# Fitting a nanobody to a family 3 carbohydrate esterase

The starting design is a 119-residue nanobody that sits on a mostly helical face of its target, a carbohydrate esterase family 3 protein from leotiomyceta. All structures and outcomes here are computed predictions, not experimental measurements.

Target sequence: MHLGTNDVVYGQSITSILAAFTTLVQQMRASNANIKIIVAQIIPISYAQWNTGNIALNAAIPSWASGLNSTASPIFVVDQYDGFDASTDLRDGIHPNTAGDTKTAAKWYPALVQAINLVTQEAEQSGKREVEFVAY

Starting design: QVQLVESGGGLVQAGGSLRLSCAASGITDSIHFMGWYRQAPGKERELVAGITSDGSSTYYADSVKGRFTISRDNAKNTVYLQMNSLKPEDTAVYYCAAILWDSRNILYWGQGTQVTVSS

Structure prediction before any mutation:
Amino acid sequence: MHLGTNDVVYGQSITSILAAFTTLVQQMRASNANIKIIVAQIIPISYAQWNTGNIALNAAIPSWASGLNSTASPIFVVDQYDGFDASTDLRDGIHPNTAGDTKTAAKWYPALVQAINLVTQEAEQSGKREVEFVAY
Amino acid sequence: QVQLVESGGGLVQAGGSLRLSCAASGITDSIHFMGWYRQAPGKERELVAGITSDGSSTYYADSVKGRFTISRDNAKNTVYLQMNSLKPEDTAVYYCAAILWDSRNILYWGQGTQVTVSS
């Protein structure tokens, strides 16, 4: 899940954004109780007022994720903000260019490997080989 | 509503230090994030440093990393900005700002404090 930039830009409160994220997690777990969830602290944008909102949302994500985390359906936090340069890695002040895409992919990869390893380990222990992932 | 009052600005020589304070009053339980912006003449306000109300997360602009430190005193609802190794380009009006959990991401501002760094 890399979500929240549009909600910040359209003036949604942090509480409202996290309530929507909680609903999404609940829907995913209703579909698969053992789903592994990866959530991003979102990338910076070039617009200073709205980028402060992104920083404030990102600051709330680790505690939100910890509060919903479970053994059967863990939530992994990926820091997409750190090391992303809004001046060189964005094509339009909001959306990544090729350099930005390369940086975000490098951050996703370790978390994706960790989630795959858990799914594989659980399938081996249960005698079941079924793999499902949701990433946005 | 939340009220923010800055103090600690002034005139200092290059290489010197200042400590800014921002005292919050009113509905302080609703504060999620507090920060310091600065605005030099003819320039836009920029976020310099920020901290969560519980102190668990901090932010620094690249231009101040390693020189500025943000901290908070939970008992006093006060945020501090320790500014070390000051440069003439740090000269600005410094504004305390807050984001509330429920305020639709609206920034609440203090009135500002002048920082002047002479060569």

Numbering is sequential along each chain, not an antibody scheme. The binder's H32, F33 and I99 gather around target A56, and its framework Y37 hydrogen-bonds to target T52. In CDR2, Y59 rests on target I55 and Y81, while in CDR3, W101 pairs its backbone with that of target I14 and T15. Each candidate adds mutations to the current lead, initially this design.

## S56W/R104Y

Does the S56W/R104Y candidate still hold onto the target as well as before?

Prediction: Yes, and even better. Binder R104 only grazes the target, whereas Y104 nestles among target V8, I14, I17 and L57 and hydrogen-bonds to G53 and N54. A ring tipped with a hydroxyl suits this hydrophobic, polar-edged site. Binder W56 adds contacts with target P62, S63 and S66, and binder S103 gains a backbone hydrogen bond to target I14. Either mutation may contribute, and both carry forward.

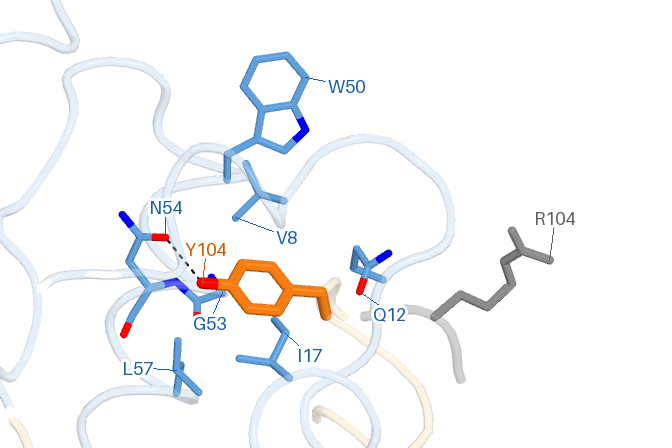
R104Y near target I17, G53, N54 and L57, with the old binder overlaid on the new pose, the old side chain gray, the new orange and target residues blue. These views use one predicted model apiece and draw its polar contacts as dashes; the text goes by what most predictions agree on, which may be fewer bonds.

## S103Y/I106Y

Does S103Y/I106Y enhance binding to the target?

Prediction: No, it sharply reduces binding. In the current lead, S103 pairs backbones with target I14, and binder I106 has no steady partner. The candidate has no reliable pose, so crowding by the large rings is only a possible cause.

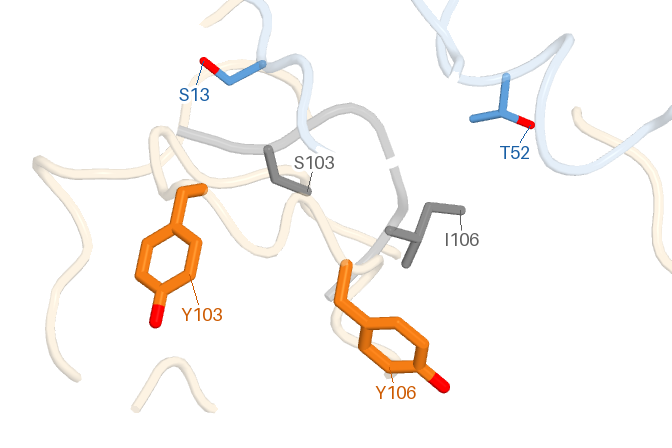
S103Y/I106Y overlaid on the earlier pose, beside target S13 and T52.

## F33Y/Y59R

Relative to the current lead, is F33Y/Y59R a tighter or a looser binder?

Prediction: Much looser, with no dependable placement. Binder F33 covers target A56 and A59, and binder Y59 covers target I55 and Y81. Adding a hydroxyl and a charge may suit these largely nonpolar surfaces poorly.

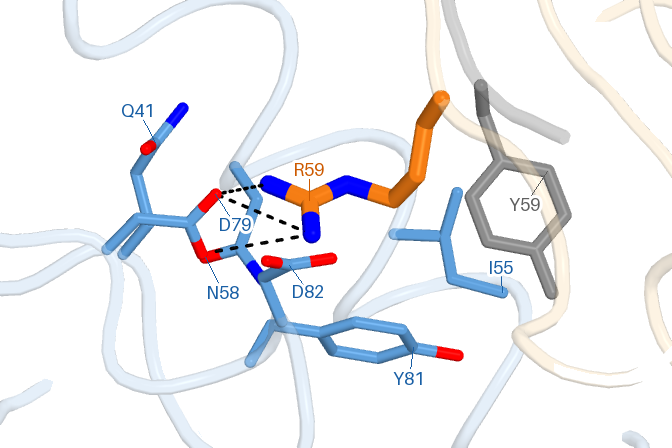
Y59R with target I55, N58, D79 and Y81.

## S103N/Y104I

If the binder carried S103N/Y104I, would its binding get stronger?

Prediction: No, it would weaken greatly, and its position becomes uncertain. Isoleucine lacks the ring and hydroxyl that tyrosine brings to target G53 and N54. Asparagine might also disturb the neighbouring backbone pairing with target I14.

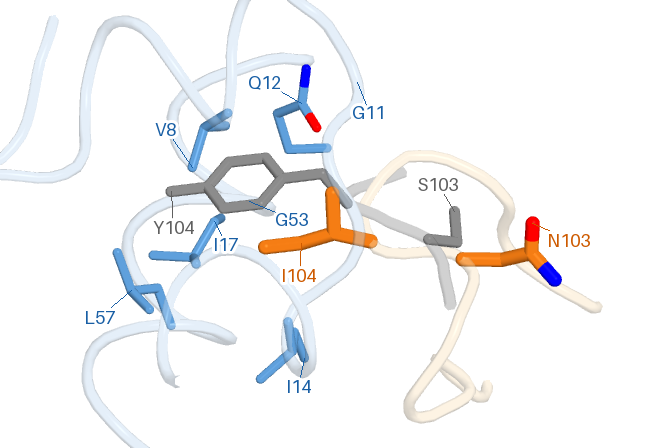
S103N/Y104I among target V8, I14, I17 and G53.

## Y59I/D102E

How does Y59I/D102E compare with the current lead?

Prediction: It probably underperforms. The longer E102 hydrogen-bonds to target T15, which aspartate only brushes. However, binder I59 loses target Y81 and scarcely reaches I55, and binder F33 leaves target A56. The lost packing seems to outweigh the new bond.

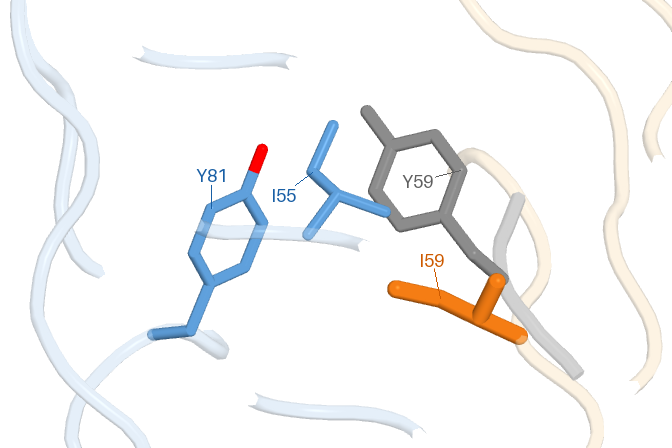
Y59I beside target I55 and Y81.

## H32Y/Y104I

Is H32Y/Y104I affinity-enhancing, affinity-reducing or affinity-neutral?

Prediction: Affinity-reducing. Binder Y32 keeps histidine's hydrogen bond to target A56 but loses touch with A60. Binder I104 still occupies the hydrophobic site, without tyrosine's hydrogen bonds to target G53 and N54. New CDR3 bonds to the backbone of target V9, G11 and Q12 apparently do not compensate.

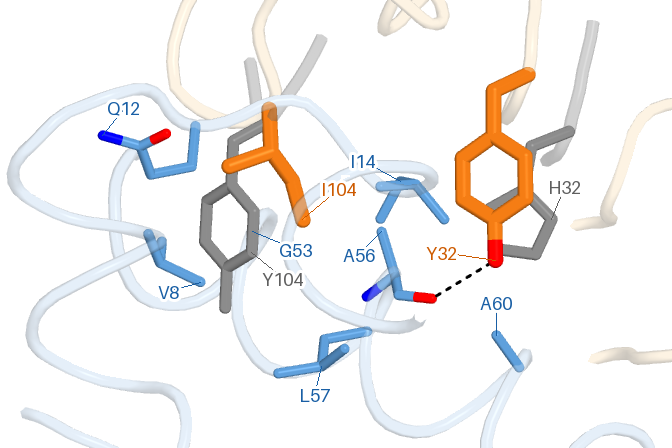
H32Y/Y104I with target I14, G53, A56 and A60.

## H32I/S57M

Does H32I/S57M hold onto the target as well as the current lead?

Prediction: No, it holds on far less well, and no trustworthy pose emerges. Binder H32 and S57 hydrogen-bond to the backbone of target A56 and A59, respectively. Neither nonpolar replacement can offer a comparable side-chain bond, which may explain the drop.

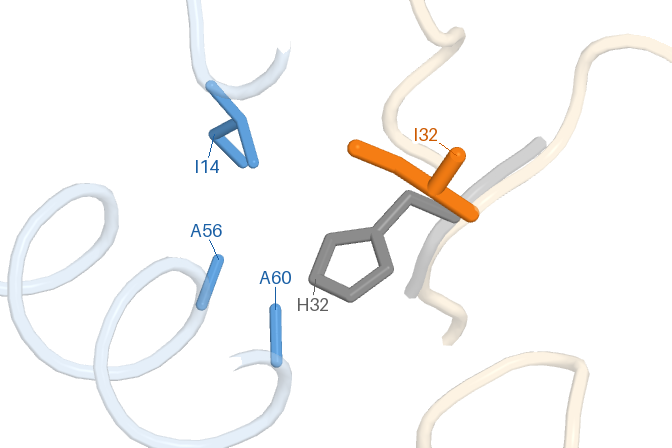
H32I overlaid on the earlier pose, near target I14, A56 and A60.

## T52L/D54T

Does T52L/D54T in the binder enhance binding?

Prediction: No, it greatly reduces binding. Binder T52 lies against target A59, while binder D54 skims target S63. Leucine may be too bulky so close to the helix, but the candidate's placement is too uncertain to tell.

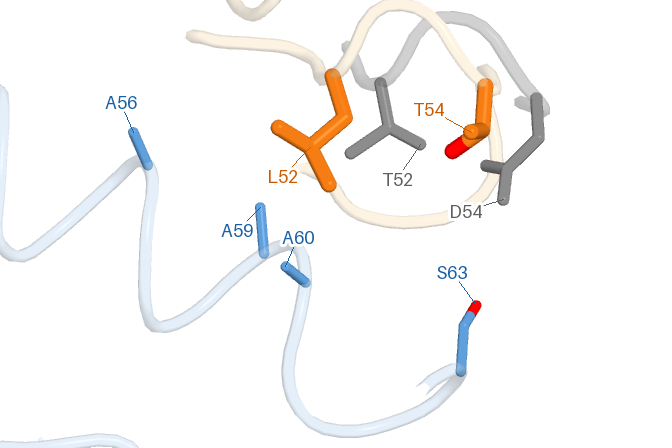
T52L/D54T facing target A56, A59, A60 and S63.

## N105T/I106P

Is N105T/I106P a tighter or a looser binder than the current lead?

Prediction: Tighter. Binder T105 settles against target Q49 and W50, which asparagine hardly reaches, and binder P106 meets target T52, where isoleucine has no lasting contact. Branched threonine and rigid proline may hold CDR3 in a fitting shape. The gain comes even though binder W56 loses its contacts with target P62, S63 and S66. Both mutations join the current lead.

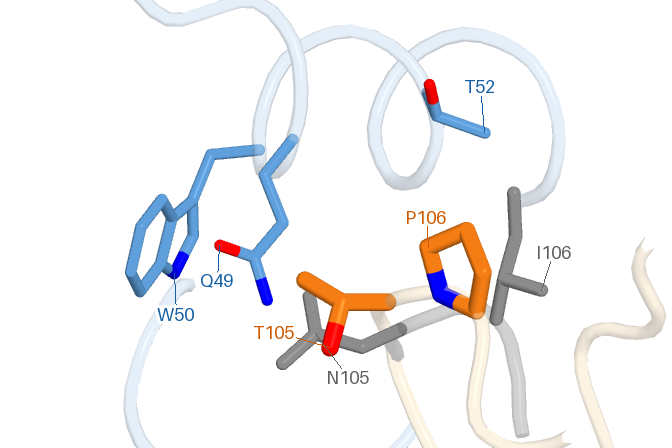
N105T/I106P beside target Q49, W50 and T52.

## H32I/I99L

Would H32I/I99L make binding stronger?

Prediction: No, it would weaken greatly, leaving no clear pose. Isoleucine cannot reproduce histidine's hydrogen bond to target A56, and leucine reshapes the side chain lying on target T52 and A56. H32I again accompanies a large loss, though never on its own.

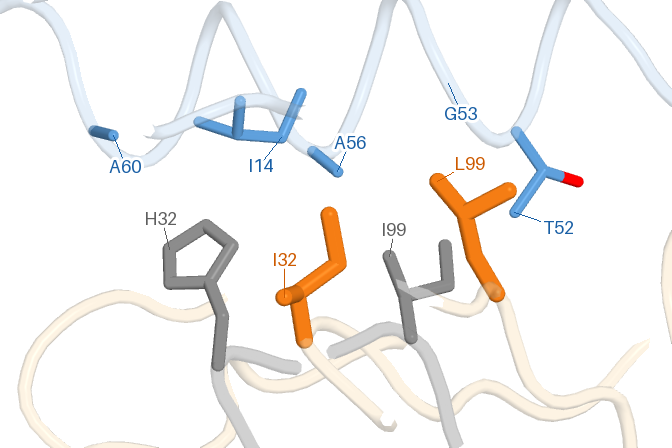
H32I/I99L with target I14, T52, A56 and A60.

## Y59F/T105D

How does Y59F/T105D fare against the current lead?

Prediction: It probably underperforms. Binder F59 keeps tyrosine's contacts with target I55 and Y81, but binder D105 loses target W50 and only grazes Q49 and G53. The hydrogen bond from binder Y37 to target T52 also disappears. Aspartate's preference for water is a plausible cause, although the missing hydroxyl may matter too.

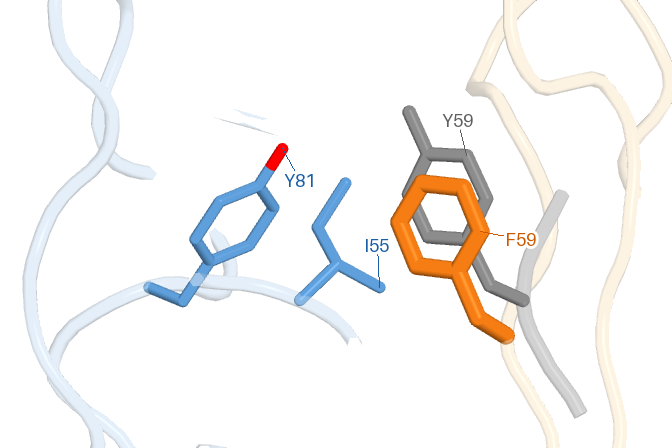
Y59F next to target I55 and Y81.

## S103N/P106V

Does S103N/P106V count as affinity-enhancing, affinity-reducing or affinity-neutral?

Prediction: Strongly affinity-reducing, with no reliable placement. Valine removes proline's backbone constraint beside target T52, and asparagine enlarges the residue paired with target I14. Either could unsettle CDR3.

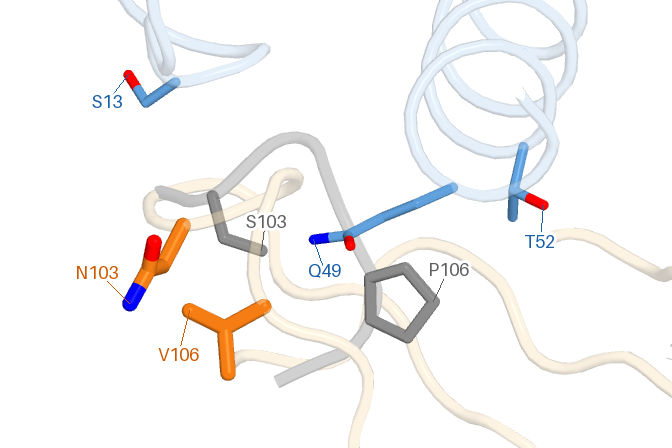
S103N/P106V near target S13, Q49 and T52.

## Y59R/D102T

With Y59R/D102T, does the binder hold on as well as before?

Prediction: No, far less well, and its pose is unresolved. A flexible, charged arginine replaces the ring on target I55 and Y81. Binder D102 has only a light touch on target S13 and T15, so the lost ring is the likelier cause.

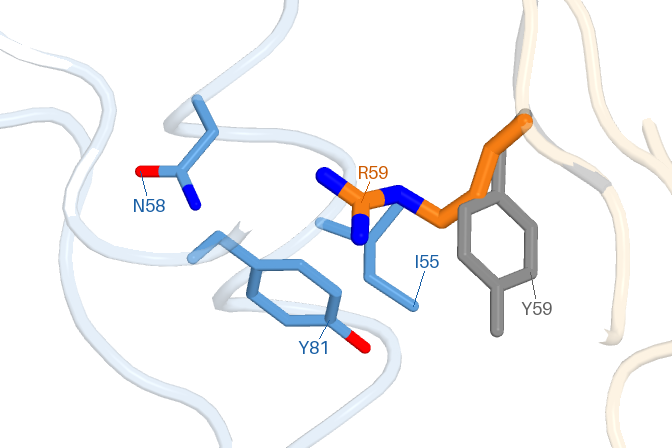
Y59R overlaid on the earlier pose, with target I55, N58 and Y81.

## S103D/Y104I

Does the S103D/Y104I candidate enhance binding?

Prediction: No, it reduces binding. Binder D103 loses serine's backbone bond to target I14. Binder I104 retains some packing but no hydrogen bonds to target G53 or N54, and binder F33 slips off target I55 and A56. Binder W56 regains its earlier contacts, apparently too little to offset these losses.

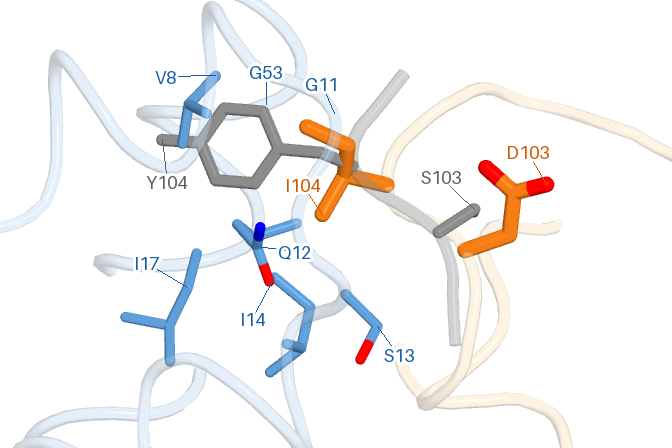
S103D/Y104I among target V8, S13, I14 and G53.

## Y59N/Y104N

Compared with the current lead, does Y59N/Y104N bind more tightly or more loosely?

Prediction: Far more loosely, without a dependable pose. One tyrosine covers target I55 and Y81, and the other lies among target I14, I17 and L57. Asparagine can form hydrogen bonds but is probably too small and polar to replace this packing.

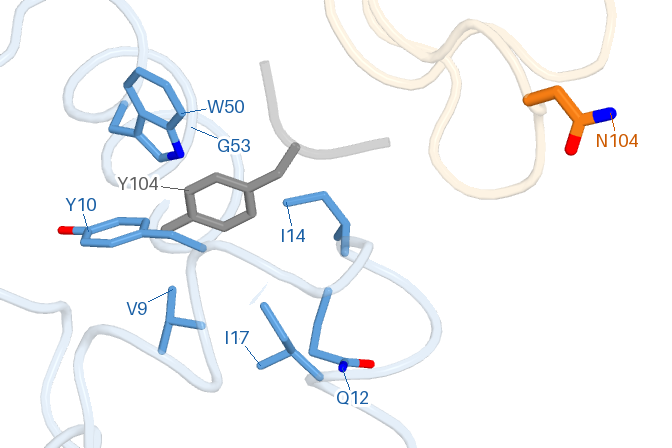
Y104N overlaid on the earlier pose, near target I14, I17, W50 and G53.

## Y104R/T105N

If the binder carried Y104R/T105N, would binding strengthen?

Prediction: No, it would weaken greatly. Both positions revert to their starting residues. Binder R104 contacts target G11 and Q12 instead of filling tyrosine's site, and binder N105 loses target W50 and merely brushes Q49. This suggests that the two positions together supply much of the earlier gain.

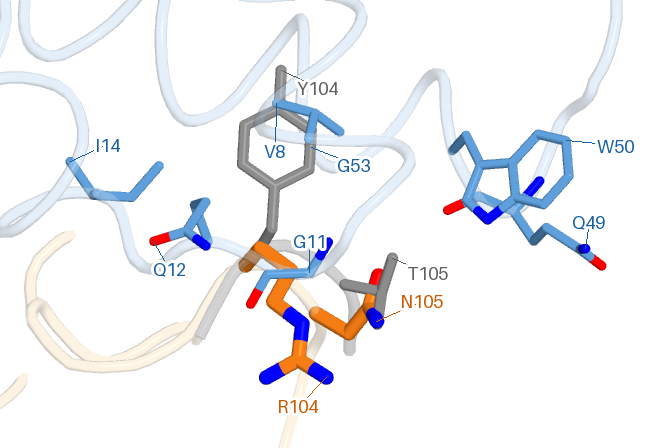
Y104R/T105N with target G11, Q12, Q49 and W50.

## F33W/I99V

How does F33W/I99V measure up to the current lead?

Prediction: It probably outperforms it. Binder W33 keeps phenylalanine's contacts with target I55 and A56 and extends to target T52, which the smaller binder V99 gives up. This looks like a complementary exchange, with valine making room for the larger ring. Binder P106 also gains target Q49, while binder L47 leaves target I55. Both mutations carry forward.

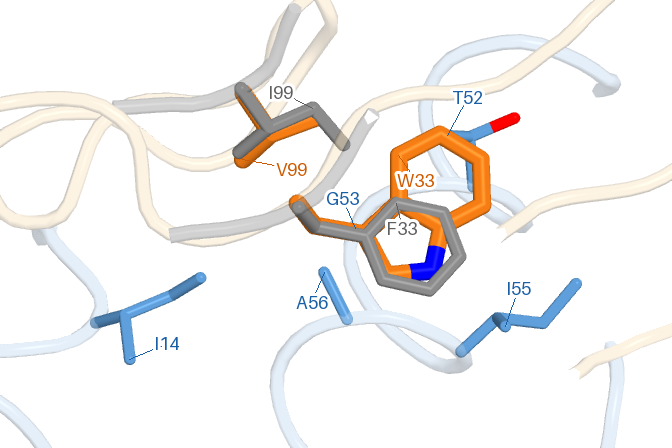
F33W/I99V beside target T52, I55 and A56.

## T52I/L100W

Is the binder's T52I/L100W affinity-enhancing, affinity-reducing or affinity-neutral?

Prediction: Strongly affinity-reducing, with no convincing pose. Binder T52 and L100 make only glancing contact with target A59 and I14, respectively, so lost contacts do not explain the result. Added bulk might distort the loops.

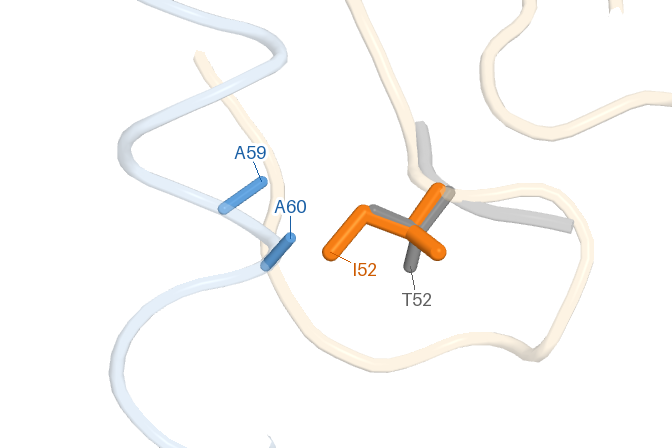
T52I overlaid on the earlier pose, beside target A59 and A60.

## The final design

The best design carries F33W/S56W/I99V/R104Y/N105T/I106P. It is predicted to bind far better than the starting design, with a confidently modelled interface.

Final sequence: QVQLVESGGGLVQAGGSLRLSCAASGITDSIHWMGWYRQAPGKERELVAGITSDGWSTYYADSVKGRFTISRDNAKNTVYLQMNSLKPEDTAVYYCAAVLWDSYTPLYWGQGTQVTVSS

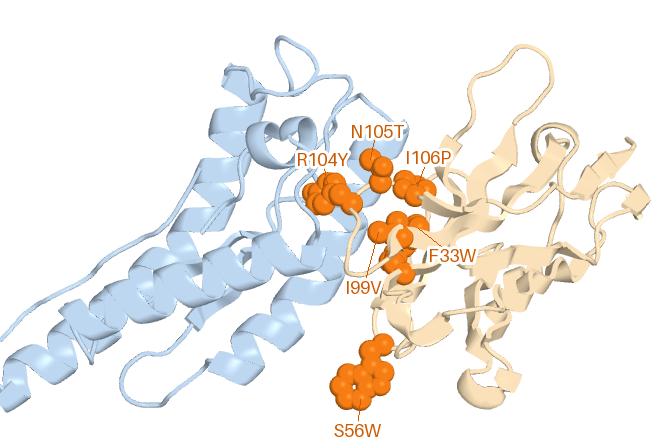
The whole final complex, with the target pale blue, the binder pale orange and side chains that differ from the start as orange spheres.

## What does this target want from a binder?

The predictions favor aromatic packing along the target helix from T52 to A60, supported by hydrogen bonds to the target's backbone. Binder Y104 offers both, fitting among target I14, I17 and L57 while bonding to G53 and N54. Nearby, binder W101 and a small S103 pair backbones with target I14, and compact binder T105 and P106 cover target Q49, W50 and T52.

Elsewhere on the binder, they favor a large W33 paired with a smaller V99 over target A56, and a tyrosine at 59 against target I55 and Y81. Binder H32 and Y37 supply further hydrogen bonds. Binder W56 has no steady contact in the final model, so its value is uncertain.

The predictions disfavor candidates that replace binder Y104, Y59 or H32, enlarge binder S103 or T52, or put aspartate at 105. Because every candidate changes two residues, these preferences are inferences, firmest where a pattern recurs with different partners.